# Nanobody design review: YtrA

The target is the HTH-type transcriptional repressor YtrA from Planctomycetaceae.

Target sequence: MQRDSLQFQVSPTSGIPIYRQIMDQVRALIAGGKAQPGDVLPSVRQMAADLGVNMMTVSKAYAKLEAEQVVERARGKGMVIAAALPSGSIGQRQDEIRPHLEPGVVRGRQLGLSDGQILDVVKELLRDTNHE

Starting nanobody, numbered sequentially along the chain: QVQLVESGGGSVQAGGSLRLSCAASGVTSSIFNMGWFRQAPGKQREFVAAIIWDSGSTYYADSVKGRFTITRDNAKNTMYLQMDSLKPEDTAVYYCNAYSGPIGPGRKDYWGQGTQVTVSS

Predicted starting complex, target first:
Amino acid sequence: MQRDSLQFQVSPTSGIPIYRQIMDQVRALIAGGKAQPGDVLPSVRQMAADLGVNMMTVSKAYAKLEAEQVVERARGKGMVIAAALPSGSIGQRQDEIRPHLEPGVVRGRQLGLSDGQILDVVKELLRDTNHE
Amino acid sequence: QVQLVESGGGSVQAGGSLRLSCAASGVTSSIFNMGWFRQAPGKQREFVAAIIWDSGSTYYADSVKGRFTITRDNAKNTMYLQMDSLKPEDTAVYYCNAYSGPIGPGRKDYWGQGTQVTVSS
């Protein structure tokens, strides 16, 4: 029998706010097929205890996910995965992030950065979100 | 430990209906939610529907909304999937599943053996 070993983690030193790390992990579970609509998130108290963080930080993450309709409150159960994230092809998912990246590329060119210098910033952002 | 047994699979023509059942036994008081997944040949297993066991709240994949209905009978520890307006693309092995709690390291994940649904045009 294979057990589900899903576990949330946070890095206080990564430079990324803890509530955003929580949100990103919930989104990653959905995108990776590890969490589906109807799956129940740990309570705010349980999540805060498990991560060793303030309950307000967890509550903020859950509230933002709820505002995005990624999760919803289910009577008697707390927060439940409500919506599948876009599950399209890699190209479709790349198209979704394009308008989020484009302003940074434009501004970087206005500041005189080369293509490689702009890419270095993106690489640093990616490394920062994966620090342990 | 929870055991899940599916039934009700079979062959139908497009536009037809089937009703799947999933009976749970064992330590069923630990069940938090139940659901259905399906896997077509050569494809990854995909989510179909879920129900929160106590509240009865239901969730559906977009591809089945309006055609499939998940229900439960808590007294019998049995979940049902009514599948209407079936299409050839619904052809798959359908798996019943159950979880023992919220997402996290303590959650146990139970699966049935699967039941074949075949929809011919």

All structures, and all judgments of whether an edit strengthens, weakens or maintains binding, are computed rather than measured.

## Leucine in place of Ile52

With leucine in place of Ile52 in the nanobody's CDR2, predicted affinity is lower. Isoleucine rests against target Gly38 and Lys77, whereas the variant cannot be placed reliably on the target. The two side chains are equal in size, so branching close to the backbone may matter here.

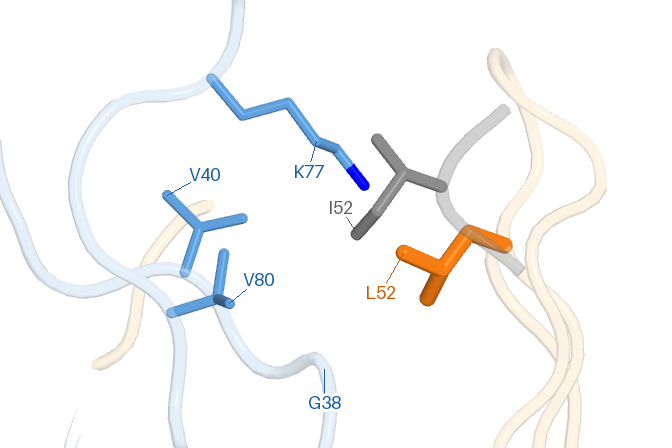
Leucine (orange) in place of Ile52 (gray), with target Gly38, Val40, Lys77 and Val80 in blue. Throughout, dashed lines are the polar contacts of just the one model drawn; the text goes by what most predictions agree on, which may be fewer bonds.

## Lysine in place of Tyr59, asparagine in place of Tyr99

Lysine in place of Tyr59 in CDR2, together with asparagine in place of Tyr99 in CDR3, reduces predicted binding. Tyr59 covers target Pro37, Gly38, Glu72 and Val80 and hydrogen-bonds to Glu72, while Tyr99 touches target Asp39. The variant has no dependable binding mode, and the effects of its edits cannot be separated.

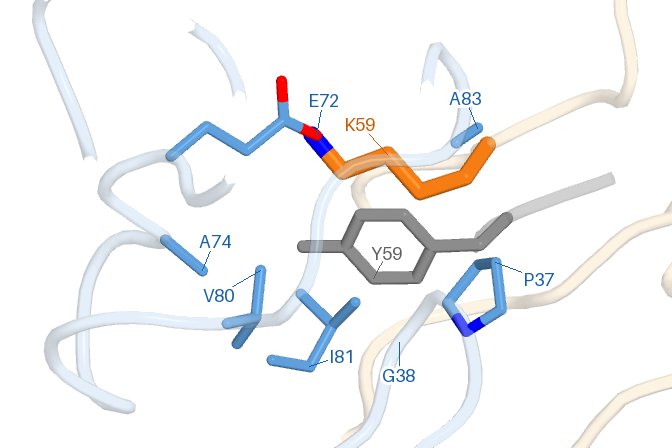
Lysine in place of Tyr59, with target Pro37, Gly38, Glu72 and Val80.

## Aspartate in place of Asn33, glycine in place of Ile103

This variant has aspartate in place of Asn33 in CDR1 and glycine in place of Ile103 in CDR3, and the modelled interface deteriorates. Asn33 hydrogen-bonds to the backbone of target Gly38. Ile103 nestles among target Leu6, Phe8, Asp39, Val40 and Ile81, and its backbone pairs with that of Val40.

The variant's position is uncertain. Glycine removes a hydrophobic anchor and aspartate may bring negative charge near target Asp39, so either could be responsible.

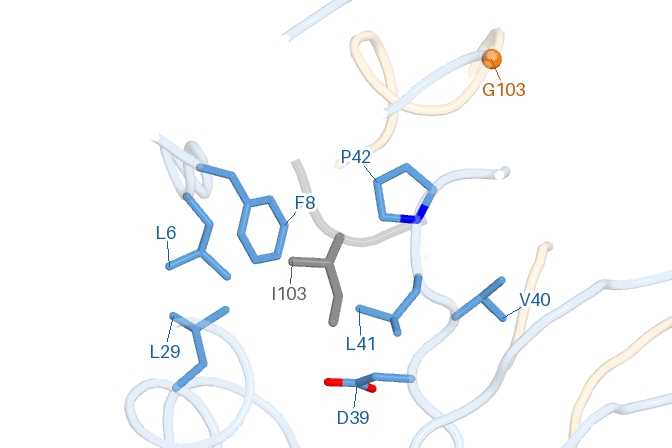
Glycine in place of Ile103, overlaid on the parent's pose, with target Leu6, Phe8, Asp39 and Val40.

## Asparagine in place of Tyr59

Asparagine in place of the nanobody's Tyr59 lowers predicted affinity. No clear arrangement replaces the ring's contacts with target Pro37, Gly38, Glu72 and Val80. An amide can hydrogen-bond, but is probably too small to cover this patch. The starting design remains the parent sequence.

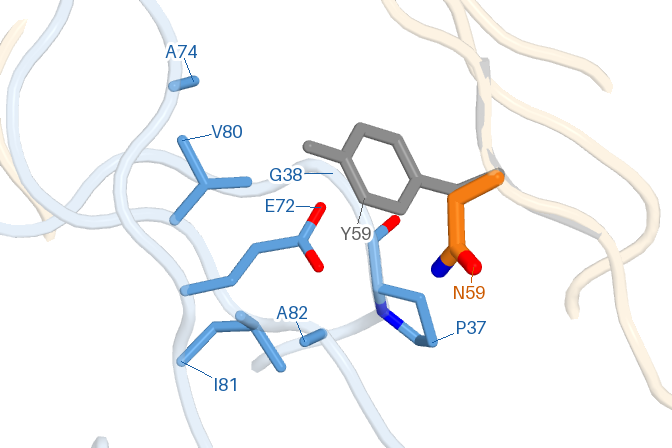
Asparagine in place of Tyr59, superposed on the parent's pose, with target Pro37, Gly38, Glu72 and Val80.

## Asparagine in place of Ser55

With asparagine in place of Ser55 in CDR2, predicted binding is improved. Serine only grazes target Arg75, and asparagine brushes Ala74 as well. Its longer reach may help, though such faint contacts do not really explain the gain. The edit joins the parent sequence.

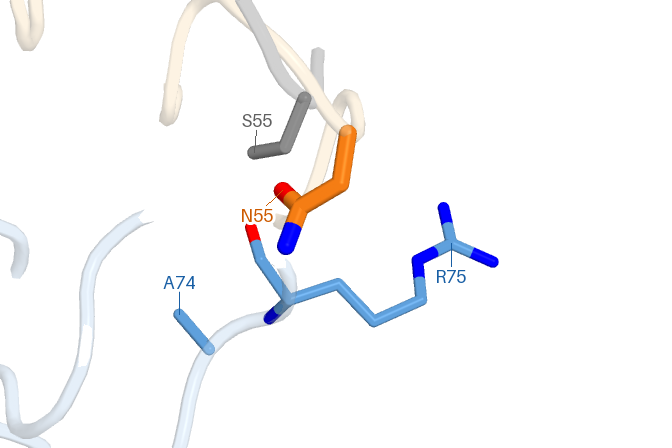
Asparagine in place of Ser55, with target Ala74 and Arg75.

## Serine in place of Tyr59

Serine in place of Tyr59 in CDR2 makes predicted affinity much lower. In the current parent, tyrosine lies across target Pro37, Gly38, Glu72 and Ala82 and hydrogen-bonds to Glu72. The variant finds no convincing pose, which suggests that a hydroxyl on a short side chain cannot stand in for the ring.

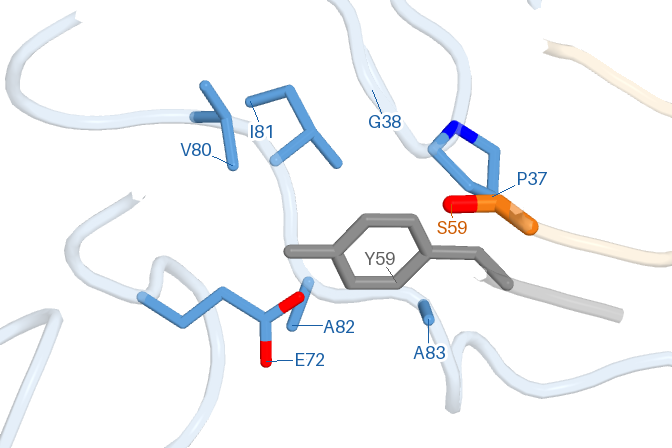
Serine in place of Tyr59, with target Pro37, Gly38, Glu72 and Ala82.

## Leucine in place of Tyr59

When the nanobody carries leucine in place of Tyr59, the modelled interface deteriorates sharply. Its contacts are too uncertain to describe. Leucine is nonpolar but lacks both the flat face and the hydroxyl, so hydrophobicity alone appears insufficient over target Pro37 and Gly38.

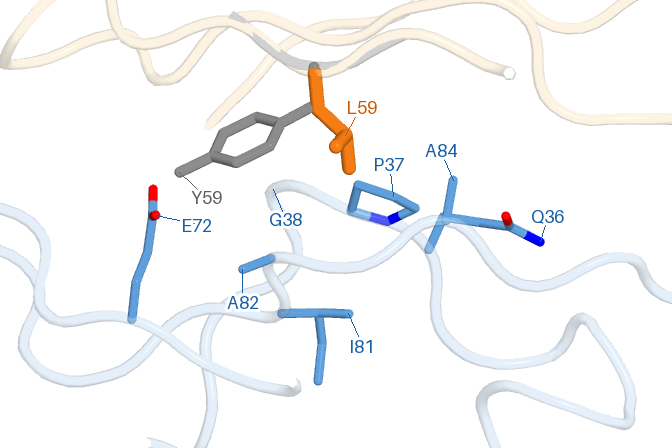
Leucine in place of Tyr59, overlaid on the parent's pose, with target Pro37, Gly38, Glu72 and Ala82.

## Glutamate in place of Tyr59

Glutamate in place of the nanobody's Tyr59 greatly reduces predicted binding, and no reliable complex emerges. Besides removing the ring, the edit would put an acid beside target Glu72, plausibly exchanging a hydrogen bond for repulsion. The parent sequence keeps its tyrosine.

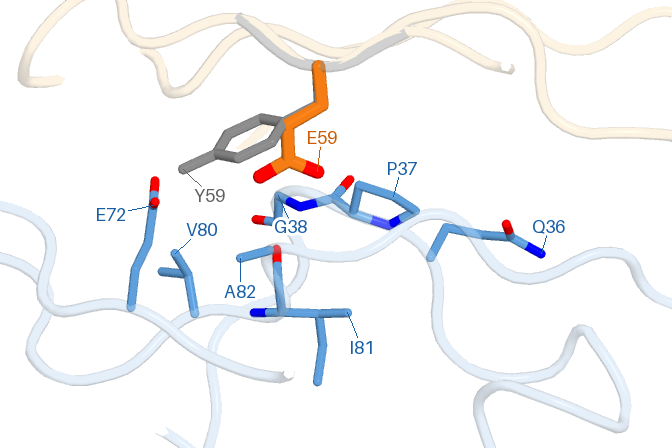
Glutamate in place of Tyr59, superposed on the parent's pose, with target Pro37, Gly38, Glu72 and Val80.

## Arginine in place of Tyr99

With arginine in place of Tyr99 in CDR3, predicted affinity is higher. The parent's tyrosine hardly reaches target Asp39, whereas arginine lies against it and forms a salt bridge, the likely source of the gain. Elsewhere, nanobody Ile52 picks up contact with target Val80. Arg99 is carried forward.

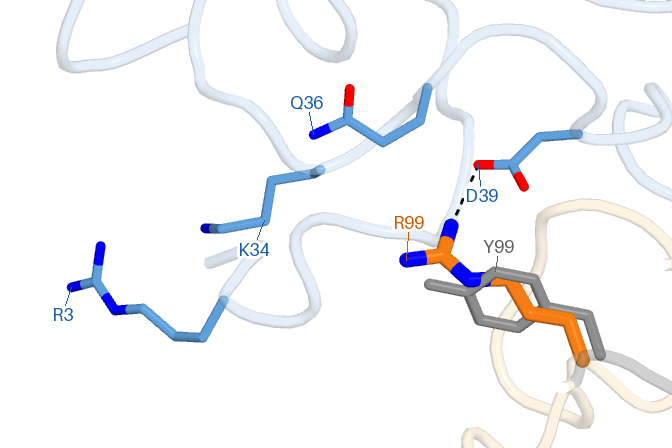
Arginine in place of Tyr99, with target Arg3, Lys34, Gln36 and Asp39.

## Aspartate in place of Tyr59

Aspartate in place of Tyr59 in CDR2 gives far lower predicted affinity. Tyrosine here spans target Pro37, Gly38, Glu72, Val80 and Ala82, while the variant has no well-defined placement. As with glutamate, lost ring packing and like charge near Glu72 are plausible causes.

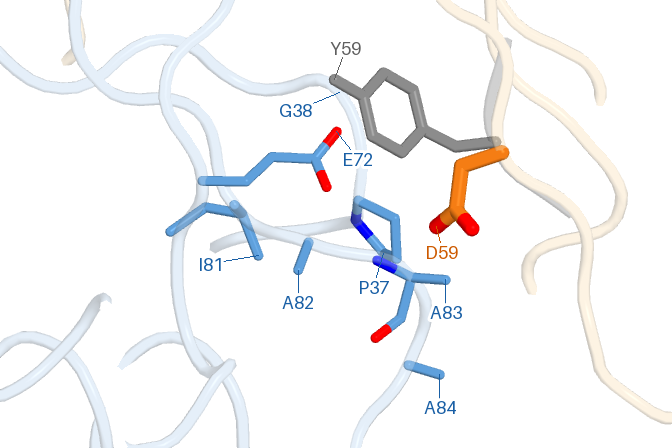
Aspartate in place of Tyr59, overlaid on the parent's pose, with target Pro37, Gly38, Glu72 and Ala82.

## Lysine in place of Ser57 and Arg99, phenylalanine in place of Tyr59

This variant combines lysine in place of Ser57 and phenylalanine in place of Tyr59 in CDR2 with lysine in place of Arg99 in CDR3. The modelled interface improves, and all three enter the parent sequence.

Phe59 keeps tyrosine's packing but gives up the hydrogen bond to target Glu72. Lys57 now touches that glutamate and forms a salt bridge with it, where serine had no lasting contact. Lys99 preserves the bridge to target Asp39. No single edit can be credited, but the ring at 59 seems to matter more than its hydroxyl, at least with Lys57 present.

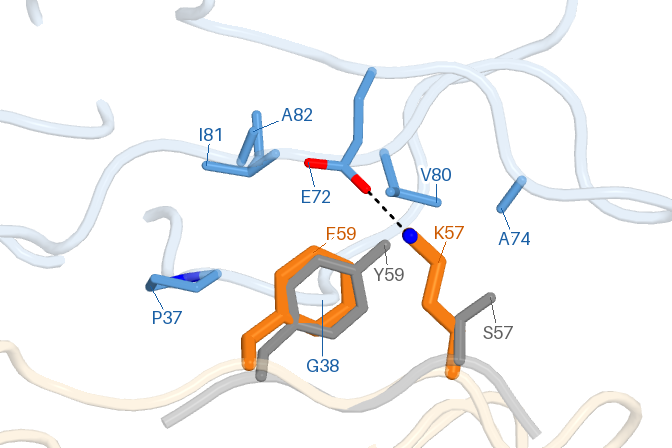
Phenylalanine in place of Tyr59 and lysine in place of Ser57, with target Pro37, Gly38, Glu72 and Val80.

## Glutamate in place of Asp54, leucine in place of Ile103, histidine in place of Gly104

With glutamate in place of Asp54 in CDR2, plus leucine in place of Ile103 and histidine in place of Gly104 in CDR3, predicted binding is reduced. Glu54 retains the salt bridge to target Lys77. Leu103 still touches target Ile81 and pairs with the Val40 backbone, but trades packing against Leu6, Phe8, Asp39 and Val40 for Leu29 and Ala35.

Where glycine only skimmed target Leu6, His104 hydrogen-bonds to its backbone and meets Phe8. The shifted packing at 103 may outweigh these additions, though no variant isolates it.

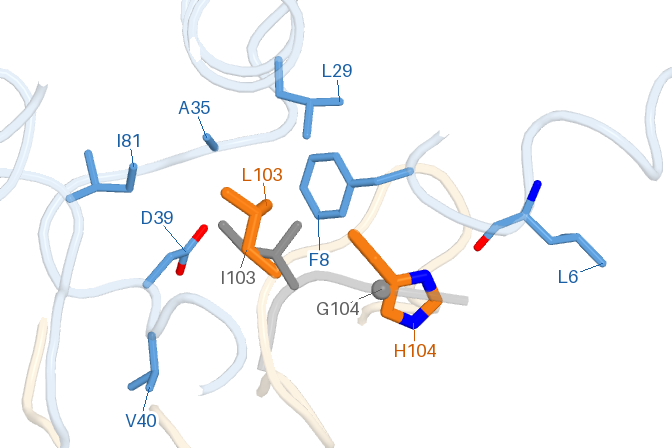
Leucine in place of Ile103 and histidine in place of Gly104, with target Leu6, Phe8, Leu29, Ala35 and Val40.

## Lysine in place of Arg107

Lysine in place of Arg107 in CDR3 lowers predicted affinity. Arginine forms a salt bridge with target Asp39 and hydrogen-bonds to the backbone of target Lys34. Lysine does neither and settles against target Leu6. Since the charge is unchanged, arginine's reach and broad guanidinium group probably make the difference. Arg107 stays.

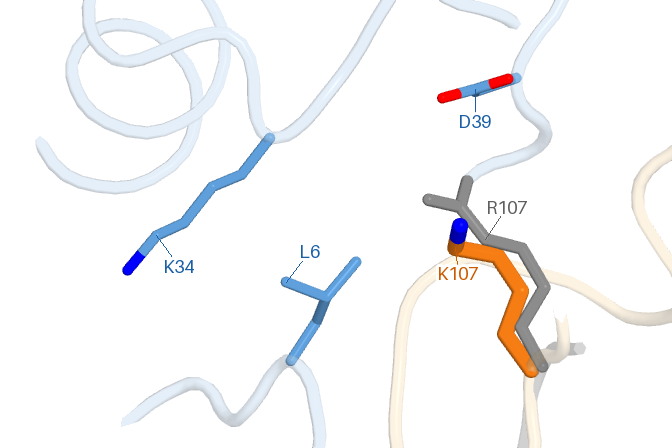
Lysine in place of Arg107, with target Leu6, Lys34 and Asp39.

## Valine in place of Ile52, aspartate in place of Asn55

Pairing valine in place of Ile52 with aspartate in place of Asn55, both in CDR2, improves predicted binding. Valine keeps contact with target Val80 but leaves Lys77. Aspartate retains the hydrogen bond that asparagine by now makes to the backbone of target Arg75, and adds packing against Ala74 and Arg75.

The gain comes although nanobody Lys57 loses its packing against target Glu72, and Arg107 its hydrogen bond to target Lys34. An acid may suit this basic stretch of the target, and valine shares isoleucine's branching, but their contributions are unresolved. Both are carried forward.

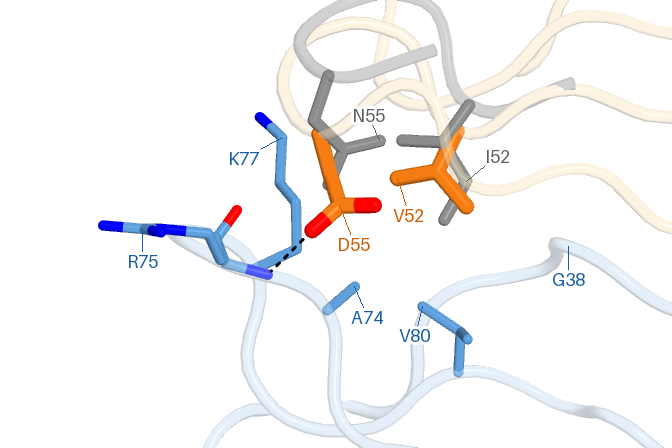
Valine in place of Ile52 and aspartate in place of Asn55, with target Ala74, Arg75, Lys77 and Val80.

## Aspartate in place of Pro105

Aspartate in place of Pro105 in CDR3 leaves predicted binding essentially unchanged. Proline leans on target Gln7, whereas aspartate contacts target Ser5 and hydrogen-bonds to it and to the Leu6 backbone. Nanobody Ile103 meanwhile loses touch with Leu6, which may offset the new bonds. The parent sequence is retained.

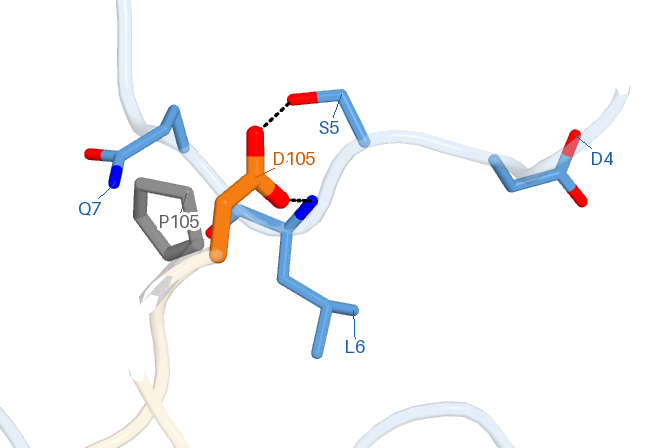
Aspartate in place of Pro105, with target Asp4, Ser5, Leu6 and Gln7.

## What YtrA wants from a binder

The best design differs from the start by Val52, Asp55, Lys57, Phe59 and Lys99. Its predicted affinity is much higher, and its interface is modelled with confidence.

Final sequence: QVQLVESGGGSVQAGGSLRLSCAASGVTSSIFNMGWFRQAPGKQREFVAAIVWDDGKTFYADSVKGRFTITRDNAKNTMYLQMDSLKPEDTAVYYCNAKSGPIGPGRKDYWGQGTQVTVSS

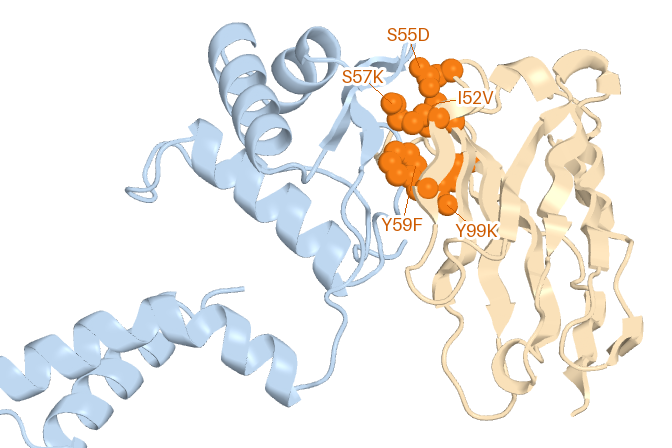
The final complex, with YtrA pale blue, the nanobody pale orange and side chains that differ from the start as orange spheres.

The predictions favor an aromatic ring at nanobody position 59, over target Pro37 and Gly38, and isoleucine at 103, among target Leu6, Phe8, Val40 and Ile81. Nanobody Phe32, Asn33, Phe37, Phe47 and Pro102 add contacts along target Gln36 to Pro42, though none is tested alone.

Around this core, the models favor complementary charge: lysine or arginine at 99 and arginine at 107 for target Asp39, lysine at 57 for target Glu72, and aspartates at 54 and 55 near target Lys77 and Arg75. Position 52 accepts valine or isoleucine. Several of these preferences rest on combined edits.

The edits to avoid, on these predictions, are nonaromatic residues at 59, leucine at 52, lysine at 107 and, less certainly, glycine or leucine at 103. Matching a residue's charge or hydrophobicity may not be enough when its shape changes.